Mutations in a minibinder designed against a Streptomyces lactococcin 972 family bacteriocin

The binder covers the edge and one face of a β-sheet in its target, a lactococcin 972 family bacteriocin from Streptomyces. This surface is rich in aromatic side chains, with lysines alongside.

Target sequence: MVAINIDGSSPVRPLTVKDVGGGTWSYGTTLSGTTKTCYSNYIHQSKEHSATAKMADYSKKVTEVAGVWANAKVGASPGSTCYTYWATY

Starting binder, 82 residues: SDDEVELQVVSDGISLKLKMTKKQHVDLARGAKDDDDFAAKLKAFAKAQGDEANVKAVEAMDMADVWEIFKDEADDIEKSMS

Computed backbone of the complex, before any changes:
Amino acid sequence: MVAINIDGSSPVRPLTVKDVGGGTWSYGTTLSGTTKTCYSNYIHQSKEHSATAKMADYSKKVTEVAGVWANAKVGASPGSTCYTYWATY
Amino acid sequence: SDDEVELQVVSDGISLKLKMTKKQHVDLARGAKDDDDFAAKLKAFAKAQGDEANVKAVEAMDMADVWEIFKDEADDIEKSMS
């Protein structure tokens, strides 16, 4: 499913949502003014898991138990490269 | 079998998706001498799996950044080992 966010301060874009690794991953970037946001959200119903967003010198990792969304985001300048990842354990 | 870790990294539309034992992950992260060595070892792992998409991903992504990701994950993975 493609969801279009029209209530944001950034240009409209499809959300990237994938069923991967036995869980659900929502990830991507948004641009609002001069700030690029890098986000990674992951949930796995039966395994401990994490989601991480890393961009420029900023990194946020969230680790959660089964059944709880791990939500991570960081912001930096628009020229920065966004790395998003999930892991299961 | 519960000693495996699965990880996917995406940057600029390039995806690196790996499933390996926790020991394999920790050994790759901590056994590399520099980012070129890490890249060579990760590429060899991908080739051994027959995974051409991951081979191309290793060639295209910044391996200094991916190595840092692997090292940060290794600390948590090691704690999860039984």
């Amino acid at each position: 499913m493609v969801a279009i966010n029209i209530d944001g301060s950034s240009p409209v874009r499809p959300l990237t949502v994938k069923d991967v690794g036995g869980g659900t991953w929502s990830y991507g970037t948004t641009l609002s003014g001069t700030t690029k946001t890098c986000y990674s959200n992951y949930i796995h119903q039966s395994k401990e898991h994490s989601a991480t967003a890393k961009m420029a010198d900023y990194s946020k990792k969230v680790t959660e138990v089964a059944g709880v969304w791990a939500n991570a985001k960081v912001g930096a300048s628009p020229g920065s490269t966004c790395y998003t990842y999930w892991a299961t354990y | 079998s519960d000693d495996e870790v699965e990880l996917q990294v995406v940057s600029d539309g390039i995806s690196l998706k790996l499933k390996m034992t926790k020991k394999q992950h920790v050994d790759l992260a901590r056994g590399a001498k520099d980012d070129d060595d890490f890249a060579a070892k990760l590429k060899a792992f991908a080739k051994a799996q027959g995974d051409e998409a991951n081979v191309k991903a290793v060639e295209a992504m910044d391996m200094a950044d991916v190595w840092e990701i692997f090292k940060d994950e290794a600390d948590d993975i090691e704690k999860s080992m039984s």

The binder's first strand pairs with the target strand running from Cys82 to Thr88, while its fourth helix lies across target Tyr83, Tyr85, Tyr89, Lys54 and Lys61. All structures and effects on binding described here come from computation rather than measurement. Each trial makes one mutation in the current lead, which is initially the starting binder.

Trial 1. Binder Leu7 to Glu alters a first-strand residue that rests against target Tyr85. The mutation is expected to reduce affinity greatly. Glutamate hydrogen-bonds to Tyr85, but the binder shifts and loses backbone hydrogen bonds to target Trp86 and Thr88. A charge is probably hard to accommodate in this sheltered position, and the new bond does not make up for the disrupted strand pairing.

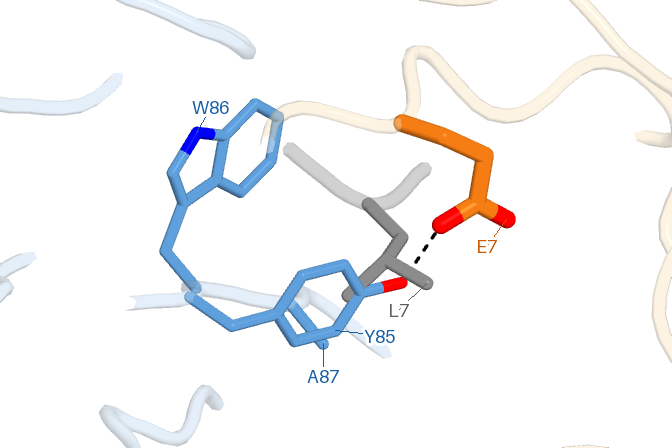
Binder Leu7 to Glu beside target Tyr85, Trp86 and Ala87, with the old side chain in gray, the new one in orange and target residues in blue. Throughout, dashed lines are the polar contacts of just the one model drawn; only those that persist from model to model count as bonds in the text.

Trial 2. Binder Glu73 to Met replaces a fourth-helix residue that forms a salt bridge with target Lys61, hydrogen-bonds to Tyr89 and touches Tyr85. This variant ranks far worse. Methionine lies against target Tyr85, Ala87 and Tyr89 but makes neither polar interaction. Although binder Asp72 picks up a salt bridge to Lys61, the site appears to need a carboxylate at position 73 itself.

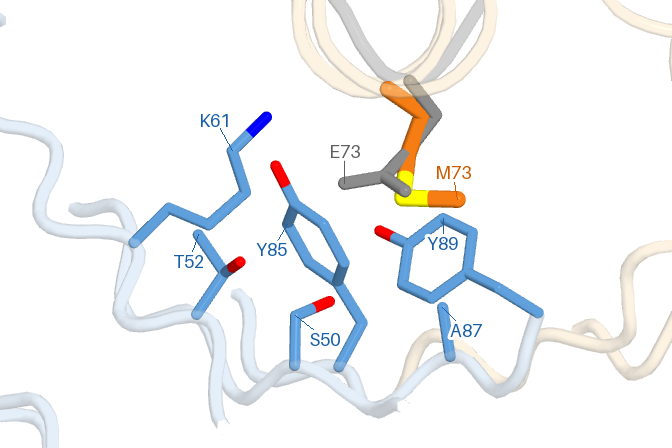
Binder Glu73 to Met, with target Lys61, Tyr85, Ala87 and Tyr89.

Trial 3. Binder Lys22 to Arg changes a first-helix residue that only grazes target Tyr89. The substitution is computed to be unfavorable. Arginine keeps the positive charge and the same marginal contact, so the contacts offer no explanation.

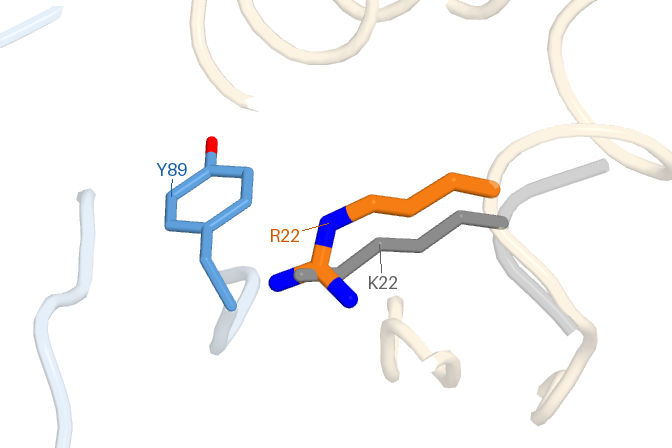
Binder Lys22 to Arg near target Tyr89.

Trial 4. Binder Glu4 to Ile falls at the start of the first strand, in faint contact with target Thr88 and Tyr89. The ranking is essentially unchanged, and the mutation is not kept. Isoleucine remains just as peripheral, probably too far out to bury its hydrophobic surface, and neighboring binder Val5 loses contact with Tyr89.

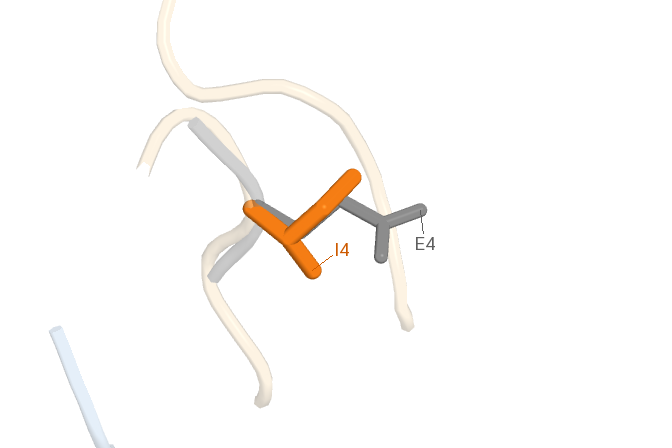
Binder Glu4 to Ile, with no target residue near enough to be drawn.

Trial 5. Binder Glu73 to Asp shortens the acidic side chain that meets target Lys61, Tyr85 and Tyr89. The result ranks better and becomes the current lead. Aspartate retains the Lys61 salt bridge and now hydrogen-bonds to both tyrosines while lying against their rings. Elsewhere, binder Leu7 reaches target Ala87, and binder Asp65 loses its hydrogen bond to Tyr83. Taken with the methionine result, this suggests that the site favors a carboxylate, which the shorter side chain positions better.

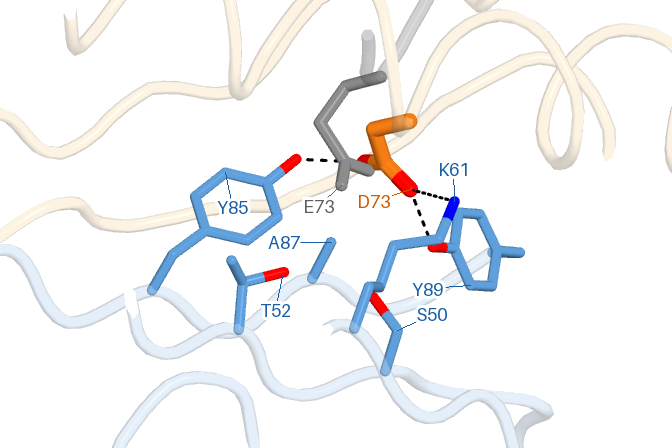
Binder Glu73 to Asp among target Lys61, Tyr85, Ala87 and Tyr89.

Trial 6. Binder Lys41 to Arg affects a second-helix residue with no persistent target contact. No appreciable change in affinity is predicted, and the lead keeps lysine. Arginine likewise stays clear of the target, as might be expected of a conservative exchange away from the interface.

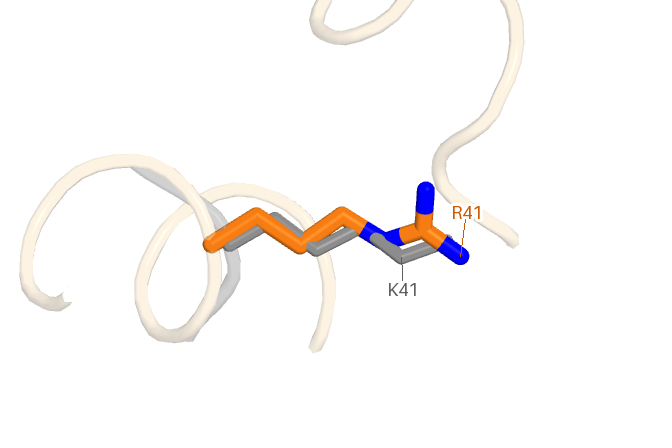
Binder Lys41 to Arg, with no target residue within drawing range.

Trial 7. Binder Lys17 to Pro lies in the second strand, where lysine brushes target Trp86. The mutation is expected to reduce affinity. Proline has no lasting contact with the target, but so little contact is lost that the cause may lie within the binder. Proline lacks a backbone amide hydrogen and fits poorly in most strands, so it could disturb the sheet that supports the first strand.

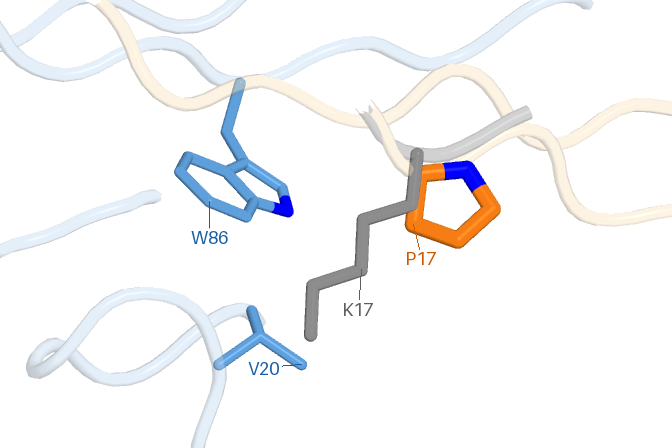
Binder Lys17 to Pro, with target Val20 and Trp86.

Trial 8. Binder His25 to Arg lengthens a first-helix side chain that lightly touches target Tyr85. The variant ranks worse. Arginine makes only glancing contact with Tyr85 and Ala87, and the binder moves. Its Glu6 gains a salt bridge to target Lys18 but loses the backbone bond to Thr88, while Val5 and Leu7 leave Tyr89 and Ala87, respectively. The long, charged side chain may pry this end of the strand away.

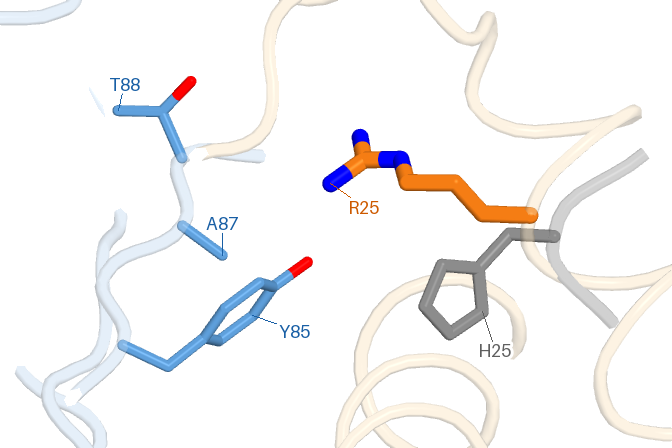
Binder His25 to Arg next to target Tyr85, Ala87 and Thr88.

Trial 9. Binder Ile69 to Phe puts an aromatic ring where the fourth helix sits against target Lys54 and Tyr85. The computed effect is unfavorable. Phenylalanine additionally reaches target Thr52 and Tyr83, yet binder Val5, Val66 and Glu68 lose their respective contacts with Tyr89, Tyr83 and Lys54. The ring probably gains its contacts by crowding its neighbors off the surface.

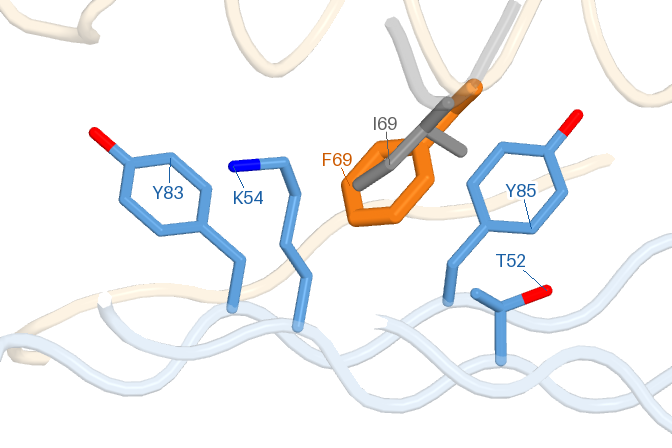
Binder Ile69 to Phe among target Thr52, Lys54, Tyr83 and Tyr85.

Trial 10. Binder Ser11 to Arg replaces a small first-strand residue that hydrogen-bonds to the backbone of target Cys82 and contacts Tyr83. A reduction in affinity is predicted. Arginine lies along target Thr81 and Tyr83, but the Cys82 bond disappears, as does a hydrogen bond from binder Val10 to target Thr84. A short hydroxyl side chain seems better suited to securing this end of the pairing.

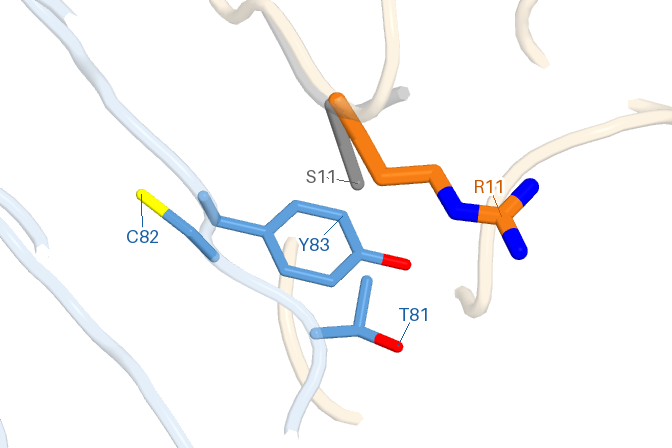
Binder Ser11 to Arg beside target Thr81, Cys82 and Tyr83.

Trial 11. Binder Asp65 to Pro alters a fourth-helix residue that touches target Lys54 and Tyr83 and forms a salt bridge with the lysine. The mutation is computed to be favorable and is carried forward alongside Asp73. Proline keeps both packing contacts without the salt bridge, while binder Val9 eases away from target Tyr85. Proline is often well tolerated near the start of a helix, where it may stiffen the backbone, and its nonpolar ring plausibly suits Tyr83.

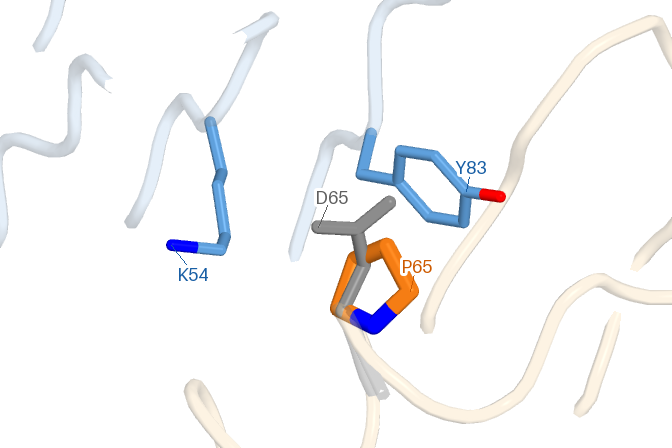
Binder Asp65 to Pro against target Lys54 and Tyr83.

Trial 12. Binder Ile77 to Val trims a fourth-helix side chain resting on target Tyr89. The change is expected to enhance affinity and joins the current lead. Valine still touches Tyr89, binder Lys22 and Asp76 now pack against that ring too, and Asp76 also packs against target Thr63. A hydrogen bond between binder Asp62 and target Tyr83 is lost. The smaller side chain may let the surrounding residues settle more closely around Tyr89.

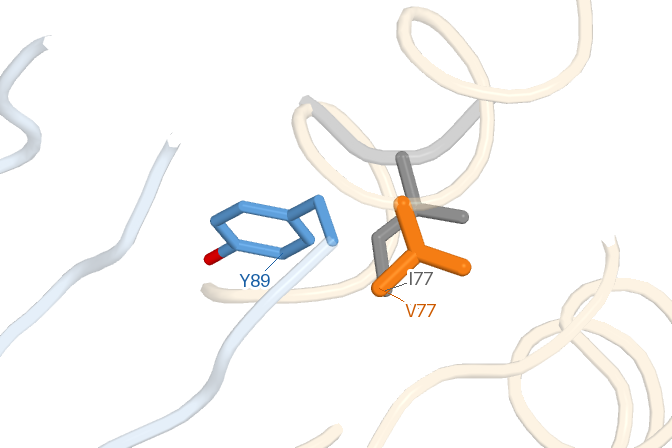
Binder Ile77 to Val beside target Tyr89.

Trial 13. Binder Gln8 to Ile changes a first-strand residue that lies against target Trp25 and Trp86, bonding to the latter through both backbone pairing and a further hydrogen bond. The design ranks far worse. Isoleucine retains only the Trp25 contact, and the backbone bond from binder Glu6 to target Thr88 also breaks, although new polar contacts form elsewhere. Isoleucine generally favors strands, but glutamine's reach and polar tip appear to matter more here.

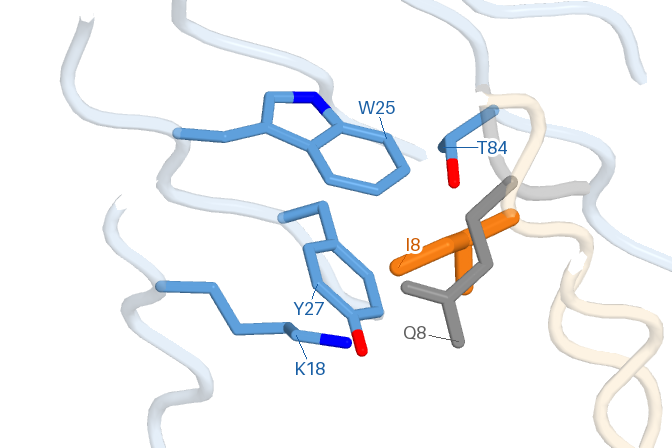
Binder Gln8 to Ile, with the old binder superimposed on the new pose, near target Lys18, Trp25, Tyr27 and Thr84.

Trial 14. Binder Leu7 to Gly removes a side chain that now contacts target Tyr85 and Ala87. The computed effect is about neutral, so leucine stays. Glycine scarcely touches the target, but binder Val9 and Met61 gain contacts with Tyr85 and Tyr83, respectively, perhaps compensating. Although the lead has changed since trial 1, this suggests that glutamate's penalty comes more from introducing a charge than from losing leucine.

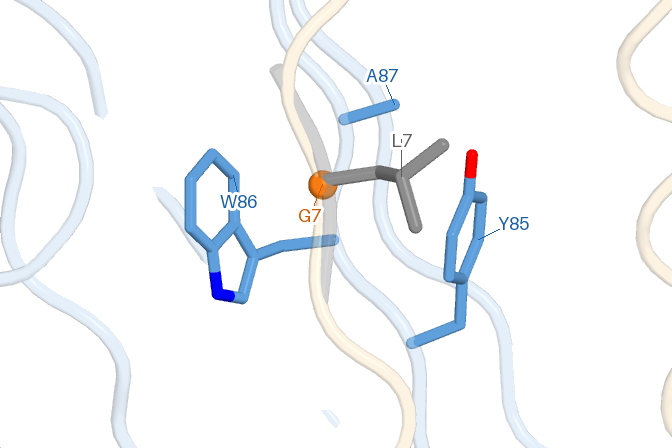
Binder Leu7 to Gly, with target Tyr85, Trp86 and Ala87.

Trial 15. Binder Val9 to Leu enlarges a first-strand residue that skims target Tyr83, Thr84 and Tyr85. The variant ranks about level with the current lead and is set aside. Leucine packs against Tyr85 and binder Ile69 reaches target Thr52, but binder Glu68 leaves Lys54. These small gains and losses may cancel.

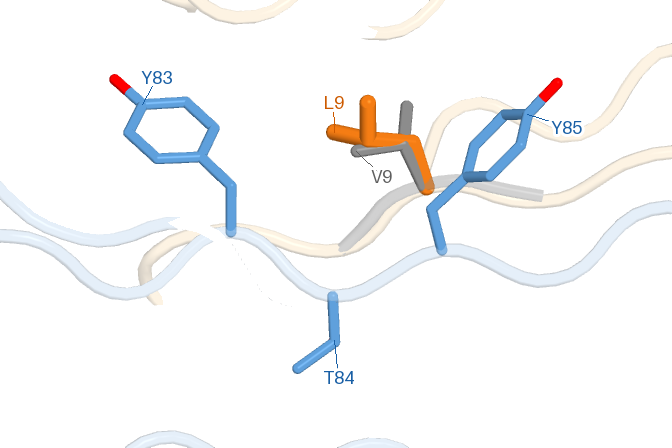
Binder Val9 to Leu alongside target Tyr83, Thr84 and Tyr85.

Trial 16. Binder Val10 to Ile extends a residue that contacts target Trp25 and Tyr27 and pairs through its backbone with Thr84. Predicted affinity is about the same, and valine is retained. Isoleucine reproduces all of these interactions, suggesting that either β-branched side chain fits.

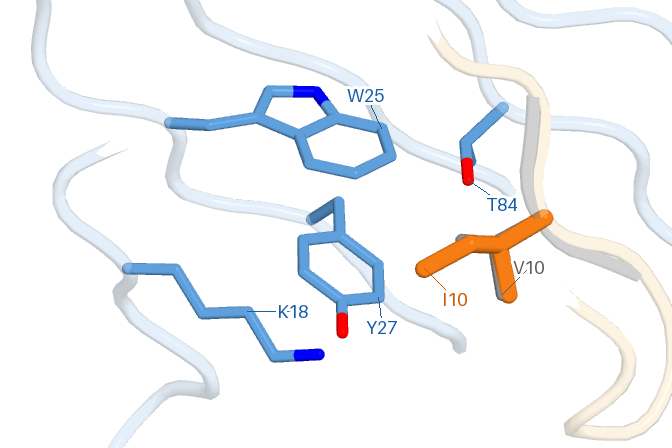
Binder Val10 to Ile near target Trp25, Tyr27 and Thr84.

The best design is the lead established in trial 12, carrying Glu73 to Asp, Asp65 to Pro and Ile77 to Val. It ranks far better than the starting binder, and its interface is predicted with confidence.

Final binder: SDDEVELQVVSDGISLKLKMTKKQHVDLARGAKDDDDFAAKLKAFAKAQGDEANVKAVEAMDMAPVWEIFKDDADDVEKSMS

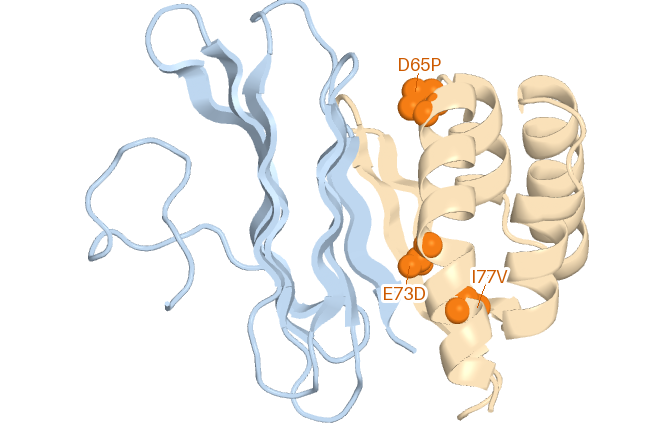
The final complex, with the target in pale blue, the binder in pale orange and side chains that differ from the start as orange spheres.

For this target, the predictions favor intact backbone pairing between binder positions 6, 8 and 10 and target Thr88, Trp86 and Thr84. Along that strand they favor glutamine at 8 against the tryptophans, valine or isoleucine at 10 against Trp25 and Tyr27, and serine at 11 to bond with Cys82. Position 7 tolerates leucine or glycine, and position 9 valine or leucine.

On the fourth helix, compact side chains are preferred: proline at 65 against target Tyr83, isoleucine at 69 against Lys54 and Tyr85, aspartate at 73 linking Lys61, Tyr85 and Tyr89, and valine at 77 against Tyr89. The predictions disfavor a negative charge at binder position 7, isoleucine at 8, proline at 17, arginine at 11, 22 or 25, a bulky ring at 69 and loss of the carboxylate at 73. Extra contacts appear to be of little value when they displace the paired strand or the helix.